# Mutating a minibinder against UPF0102 protein NIES2104_25560

An arginine on a loop is the landmark of this site on UPF0102 protein NIES2104_25560, from Cyanophyceae. Nearby, a helical stretch of the target presents a mix of leucines, polar groups and further positive charges.

Target sequence: MDLPNSTSDLGTLGETFVAEWLQSQGAIVLAHQWNCRSGELDLVVKTADEIIAFVEVKTRSRGNWDSDGALSITLTKQRKILTAAQLFLLKHPEFENLPCRFDVALVRYTKKRGNPPTPATSPHLTKNQFSLQDYICNAFD

Starting minibinder, 64 residues: MIIIINVAGEEREVTYEELEEIMALLPREDVPYELRVAGGRARVYVDGPAARRVRSRIFSLIRR

The predicted pose of the binder on its target:
């Protein structure tokens, strides 16, 4: 387990939380932080209904210190996600006949007062501090 | 898989890496495209007035 040491680590932990939640709903995680020249896909999953979902995960903590819109994705970001999704599917022709959708997961991280910082050897602490605020299916196309 | 780009009717076979560069260019230049996948072939269509704006740049990304 890698030690968290930045804001990007919080985002990665939020993505892991969503991945585990999706797995509890019967999904199979196909990729996490899949990169191409056009952009990045946060999560790619196959749902229990045999749908490929490209999930953008937005994690925020107390206060909005990242200043991005929690409920919106810019048109430019949507285009990058769509392009990256198409490139993903070209690399994985086994999924070419499955329907696809684009989802957004809104995750809240709550930092508990008084807990000393501990190296990331305690996955339970990470899990208890995250909650799924909303999960929006078919957020864009 | 065979990947083909079609720019205003002119077709070229491209590598995945070449397509990746082309598809990064298209949104940046606000150029629409259509991807069709069938029978082990992926075809990317870039057509209309936008295609004429970027045709030479697209083909310059193809290293053949």
């Amino acid at each position: 387990m890698d030690l968290p040491n930045s804001t990007s680590d919080l985002g990665t932990l939020g993505e892991t939380f969503v991945a585990e939640w999706l797995q509890s709903q019967g999904a199979i995680v196909l990729a996490h932080q899949w990169n191409c020249r056009s952009g990045e896909l946060d999560l790619v999953v196959k749902t229990a209904d045999e749908i490929i979902a490209f999930v953008e995960v937005k994690t925020r903590s107390r206060g909005n210190w990242d200043s991005d819109g929690a409920l919106s994705i810019t048109l430019t970001k949507q285009r990058k996600i769509l392009t990256a999704a198409q490139l993903f599917l070209l690399k994985h022709p086994e999924f070419e006949n499955l329907p696809c959708r684009f989802d957004v997961a809104l995750v809240r991280y709550t930092k508990k007062r008084g807990n000393p910082p501990t190296p990331a050897t305690s996955p339970h602490l990470t899990k208890n501090q995250f909650s799924l605020q909303d999960y929006i299916c078919n957020a864009f196309d | 898989m065979i990947i083909i780009i079609n720019v205003a009717g002119e077709e070229r076979e491209v590598t995945y890496e070449e397509l990746e560069e082309i598809m990064a260019l298209l949104p940046r230049e606000d150029v629409p495209y259509e991807l069709r996948v069938a029978g082990g072939r992926a075809r990317v269509y870039v057509d209309g007035p936008a295609a004429r704006r970027v045709r030479s740049r697209i083909f310059s990304l193809i290293r053949r």

All structures and outcomes here are computed, with a model's assessment of the interface standing in for bench measurement.

At the start, the binder's first helix sets Y16, L19, E20 and M23 against target L87, while E20 and E21 meet the loop arginine, R37. Further along the binder, D30 pairs with target R79, Y33 hydrogen-bonds to target T83 and Q86, and L35 rests against Q86. Each variant is made from and compared with the baseline, the best design so far.

## Variant 1: E21R

E21R leaves predicted binding about the same. This first-helix position trades a salt bridge with target R37 for a nearby like charge, yet still lies against that arginine. The salt bridge therefore seems to contribute little here. The baseline keeps E21.

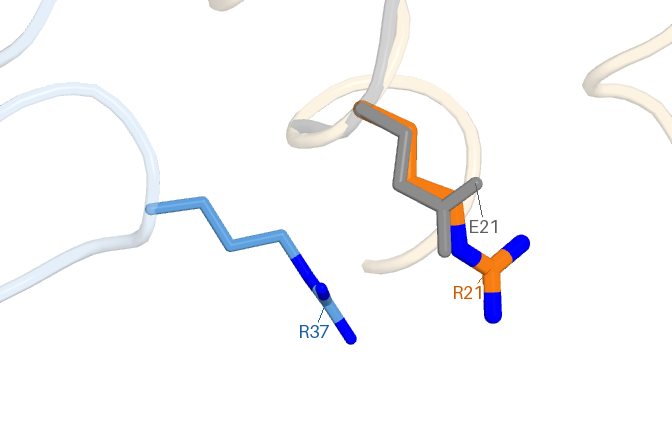
E21R beside target R37, with the old side chain in gray, the new one in orange and the target in blue. Here and below, any dashes link polar atoms that lie close in one sampled model; a bond that most other predictions lack is treated as absent in the text.

## Variant 2: L19H and E20D

With L19H and E20D, the design is predicted to bind more weakly. Both original residues contact target L87, and E20 also hydrogen-bonds to the backbone of target R37. Histidine is more polar than leucine and aspartate has less reach than glutamate, so either could be responsible, but the variant has no reliable placement to inspect.

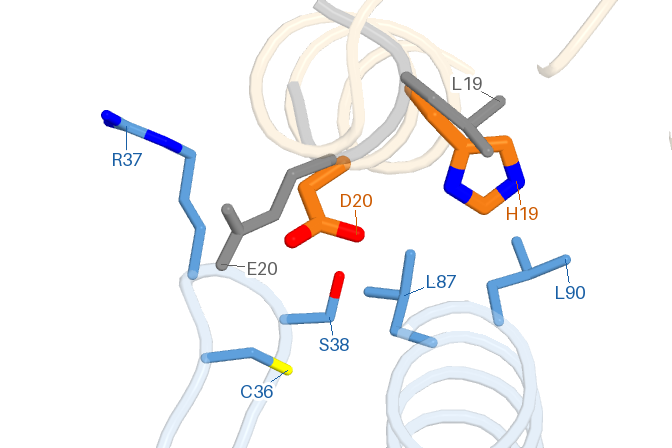
L19H and E20D laid onto the baseline's pose, near target R37, S38 and L87.

## Variant 3: E20W and Y33H

Together, E20W and Y33H are predicted to diminish binding. Tryptophan puts a bulky ring where E20 bonds to the target loop, and histidine may fall short of target T83 and Q86, the partners of Y33. Both explanations are tentative because the new pose is uncertain.

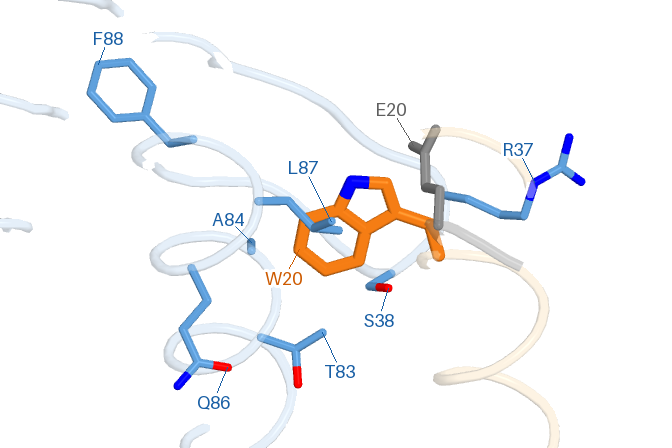
E20W superimposed on the baseline's pose, among target residues including R37, T83 and L87.

## Variant 4: Y16E

The Y16E variant is predicted to bind more weakly. On the first helix, the tyrosine lies against target L87 and K91 and hydrogen-bonds to the L87 backbone. Glutamate could in principle pair with K91, but no dependable arrangement emerges, suggesting that charge cannot replace the ring and its hydroxyl.

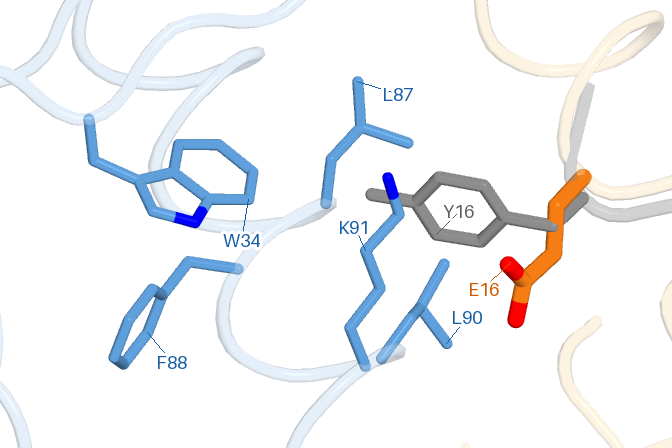
Y16E with target W34, L87, F88, L90 and K91.

## Variant 5: Y16E and A24S

Combining Y16E with A24S is also predicted to diminish binding. Binder A24 only grazes target R37 and S38, and where the serine would sit is unresolved. Losing the tyrosine could account for the result, and the small polar addition does not rescue it.

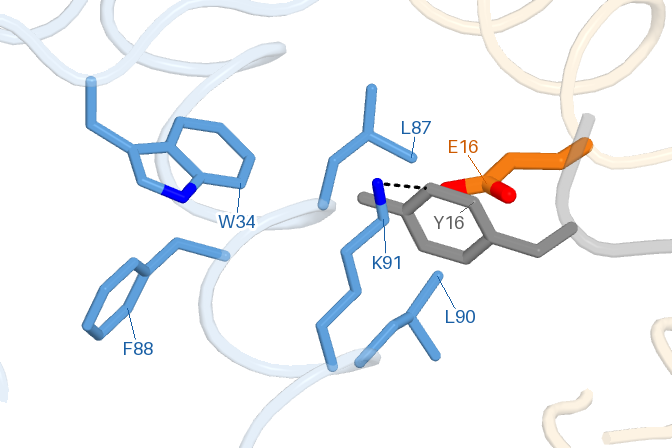
Y16E in the double mutant, near target L87, L90 and K91.

## Variant 6: Y16D

Y16D is predicted to weaken binding. The model cannot place this variant with confidence. Like glutamate, aspartate lacks both an aromatic face for target L87 and K91 and a donor for the backbone hydrogen bond, which may explain why both acids fare poorly.

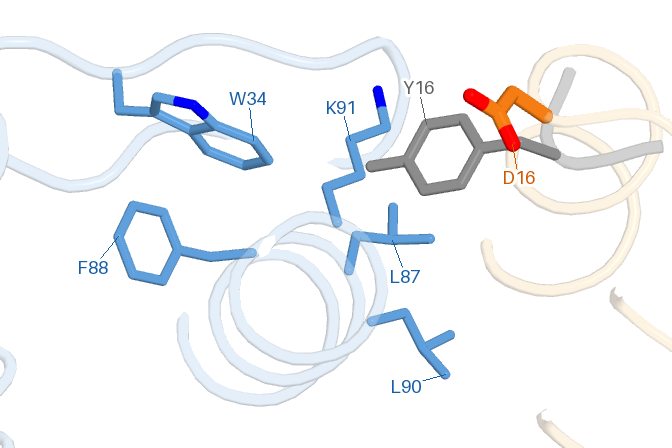
Y16D and neighboring target residues, including L87, F88 and K91.

## Variant 7: A24F

A24F is predicted to boost binding greatly. Where alanine hardly reaches from the first helix to the target loop, phenylalanine packs against R37. An aromatic ring suits arginine's flat, charged head and aliphatic stem, a plausible source of the gain.

Elsewhere, binder Y16 picks up target L90, while L19 leaves target L87, D30 loses its salt bridge to R79, and Y33 loses its hydrogen bond to T83. This variant replaces the starting design as the baseline.

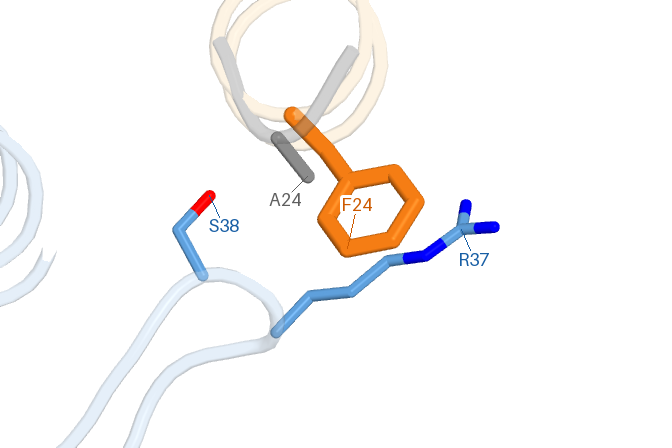
A24F next to target R37 and S38.

## Variant 8: E21H and F24Q

The design carrying E21H and F24Q is predicted to bind far more weakly. It gives up both the glutamate that pairs with target R37 and the ring that covers it, and its pose becomes uncertain. Since position 21 tolerates arginine in variant 1, the missing ring is the likelier cause.

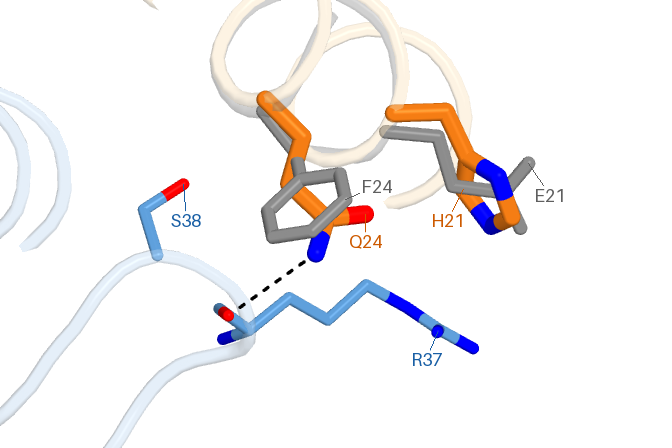
E21H and F24Q at target R37 and S38.

## Variant 9: Y33N

On its own, Y33N is predicted to diminish binding sharply. The tyrosine reaches from a binder loop to lie against target Q86 and hydrogen-bond with it, whereas the shorter asparagine only brushes it. The effect appears to spread to the first helix: L19 regains target L87, but E20 and M23 lose it, and E21 loses its salt bridge to R37.

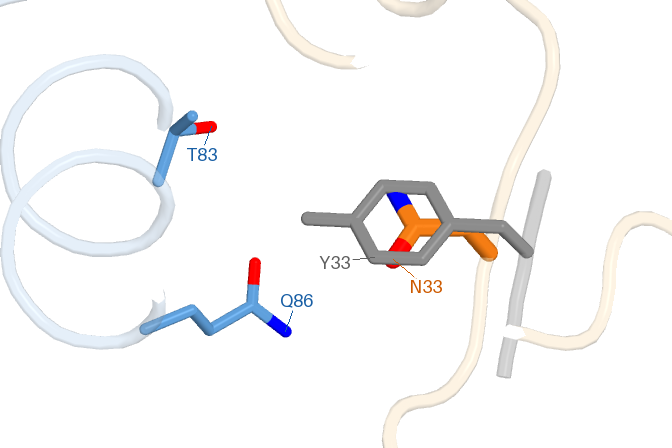
Y33N with target T83 and Q86.

## Variant 10: Y33W and L35Y

Much weaker binding is predicted for Y33W with L35Y. In the baseline, loop residue Y33 and third-strand L35 both sit against target Q86. Enlarging both may crowd that glutamine, and tryptophan also lacks the tyrosine hydroxyl, though the modelled complex is too uncertain to confirm either idea.

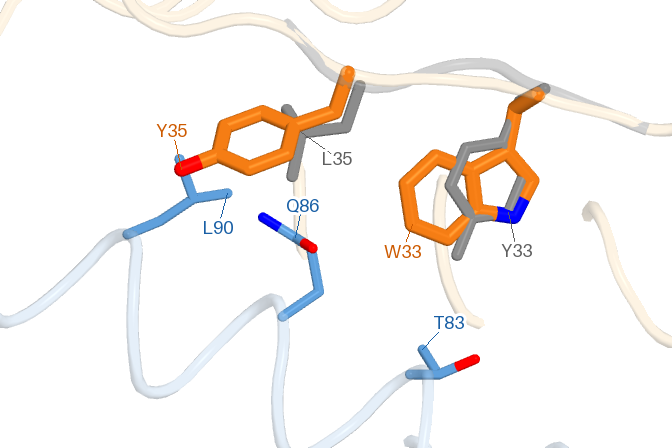
Y33W and L35Y near target T83, Q86 and L90.

## Variant 11: M23L and F24A

M23L plus F24A gives a design predicted to bind far more weakly. Binder L23 keeps methionine's contacts with target T83 and L87 but drops Q86. Alanine removes the ring from target R37, and new backbone hydrogen bonds from A24 and E20 to target S38 do not compensate. Undoing A24F probably explains much of the loss.

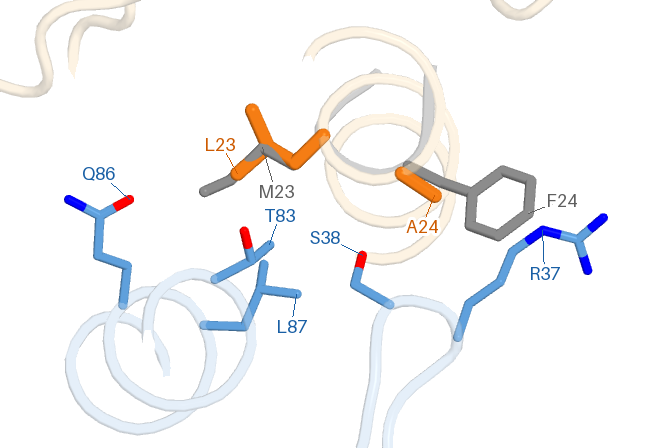
M23L and F24A with target R37, S38, T83, Q86 and L87.

## Variant 12: M23T

M23T is predicted to diminish binding. Methionine extends from the first helix across target T83, Q86 and L87, while threonine only skims S38, T83 and L87. Binder L19 gains contact with L87 as E20 loses it. The short, polar side chain probably leaves this space underfilled.

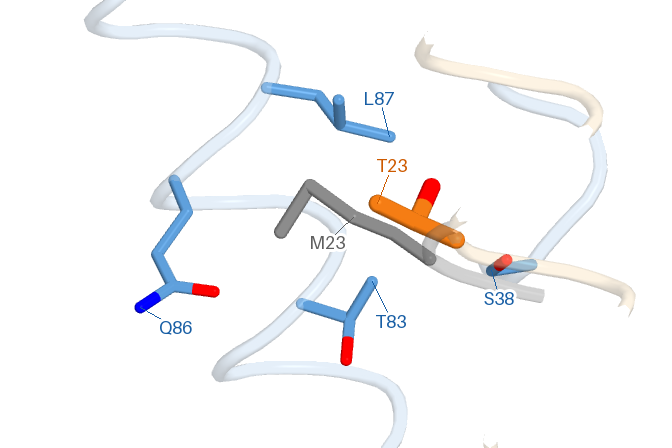
M23T facing target S38, T83, Q86 and L87.

## Variant 13: A42R

With A42R, the binder is predicted to bind more weakly. Both side chains make only glancing contact with target L90 from the fourth strand, so the local contacts do not explain the result. Further away, binder E20 loses its packing against target L87, as does M23 against Q86.

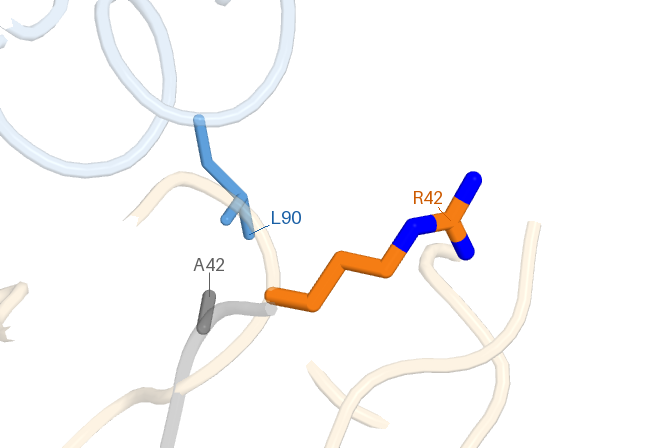
A42R near target L90.

## Variant 14: M23I and L35R

The pair M23I and L35R is predicted to diminish binding greatly. Both original residues touch target Q86, and their replacements cannot be located reliably. Isoleucine's branching near the backbone may fit poorly, or arginine may be unwelcome beside an already basic target helix.

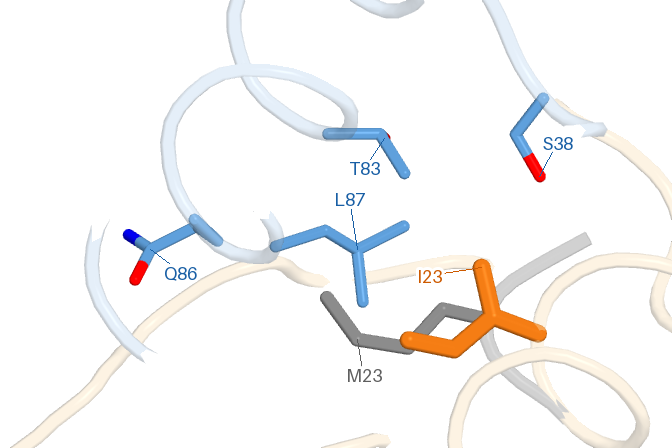
M23I with target S38, T83, Q86 and L87.

## Variant 15: M1W and F24H

Carrying M1W and F24H, the design is predicted to bind far more weakly. In the baseline, the binder's terminal M1 touches target P93 and F24 covers R37, but no trustworthy pose emerges for the variant. Histidine, smaller and more polar, may partner arginine poorly, although the tryptophan could also contribute. The baseline still carries only A24F.

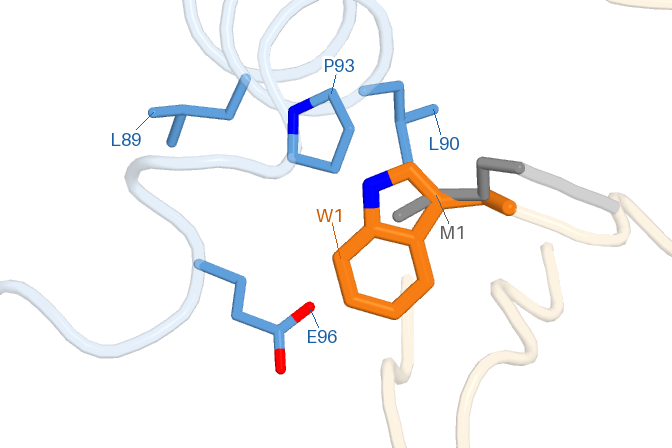
M1W near target L89, L90, P93 and E96.

## Variant 16: M23L and P27L

With M23L and P27L, the design is predicted to bind far more tightly. Late in the first helix, proline contacts only target R79. Leucine there nestles against S38, R79, K80 and T83 and makes a backbone hydrogen bond to R79. Binder L23 holds target T83 and L87 but releases Q86, while D30 recovers its salt bridge to R79 and Y33 its hydrogen bond to T83.

Broader packing, and perhaps a more regular helix without proline, point toward P27L, but no variant isolates it. Both mutations enter the baseline.

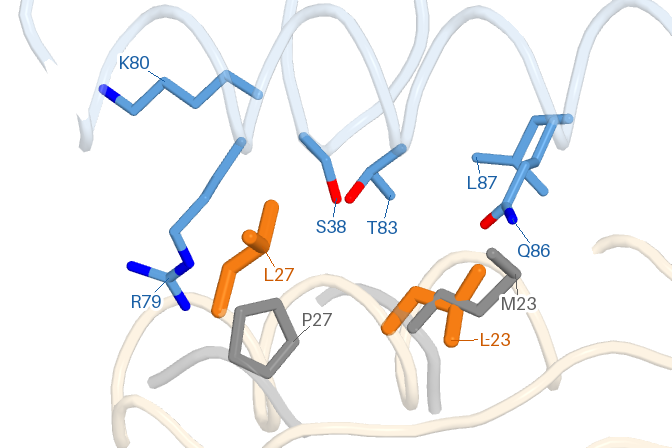
M23L and P27L among target S38, R79, K80, T83, Q86 and L87.

## Variant 17: P32Q and Y33N

P32Q with Y33N leaves predicted binding essentially unchanged. In the binder loop, Q32 grazes target R79 where proline has no steady partner. N33 keeps a hydrogen bond to target Q86 but loses the ring packing and the bond to T83, and binder M1 gains contact with target P93.

Y33N is costly in variant 9, so either the L23 and L27 background or Q32 may cushion it here. Neither mutation is kept.

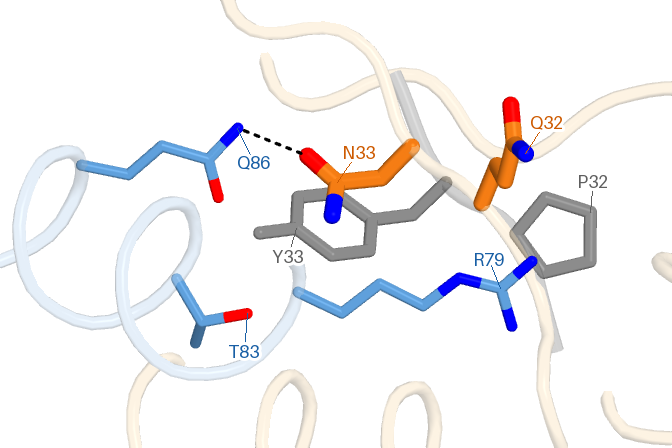
P32Q and Y33N with target R79, T83 and Q86.

## The resulting design

The best design overall is variant 16, which carries M23L, A24F and P27L. It has a confidently modelled interface and is predicted to bind far more tightly than the start.

Final sequence: MIIIINVAGEEREVTYEELEEILFLLLREDVPYELRVAGGRARVYVDGPAARRVRSRIFSLIRR

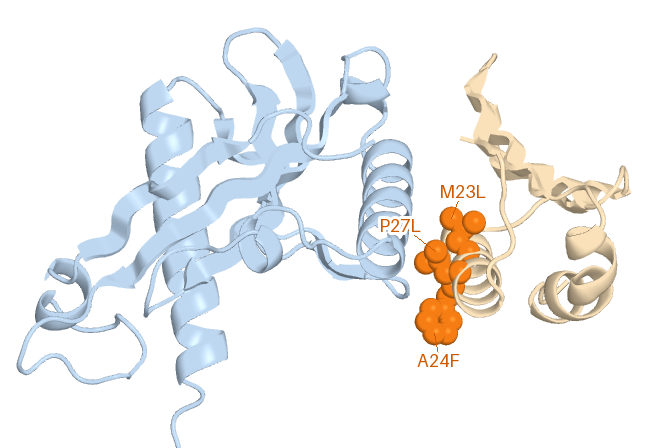
The final complex, with the target in pale blue, the binder in pale orange and the side chains changed by M23L, A24F and P27L as orange spheres.

## What this target wants

The predictions favor a binder helix that lays substantial nonpolar side chains along the target's loop and helical face. The clearest preference is phenylalanine at binder position 24, against target R37. Leucines at 23 and 27 are favored as a pair, covering target T83 and L87 and the patch around S38, R79 and K80. Tyrosine at 16 supplies both packing and a hydrogen bond to the target backbone at L87.

Around this core, the favored design keeps E20 bonded to the backbone of target R37, D30 paired with R79, and Y33 and L35 at Q86, although the need for Y33 depends on context. Opposite charge alone appears to offer little, since reversing it at binder position 21 makes no clear difference.

The predictions argue against acids at binder position 16, threonine at 23 and arginine at 42. With less certainty, because the mutations come in pairs, they also disfavor replacing E20, enlarging 33 and 35 together, and putting a small or polar residue at 24.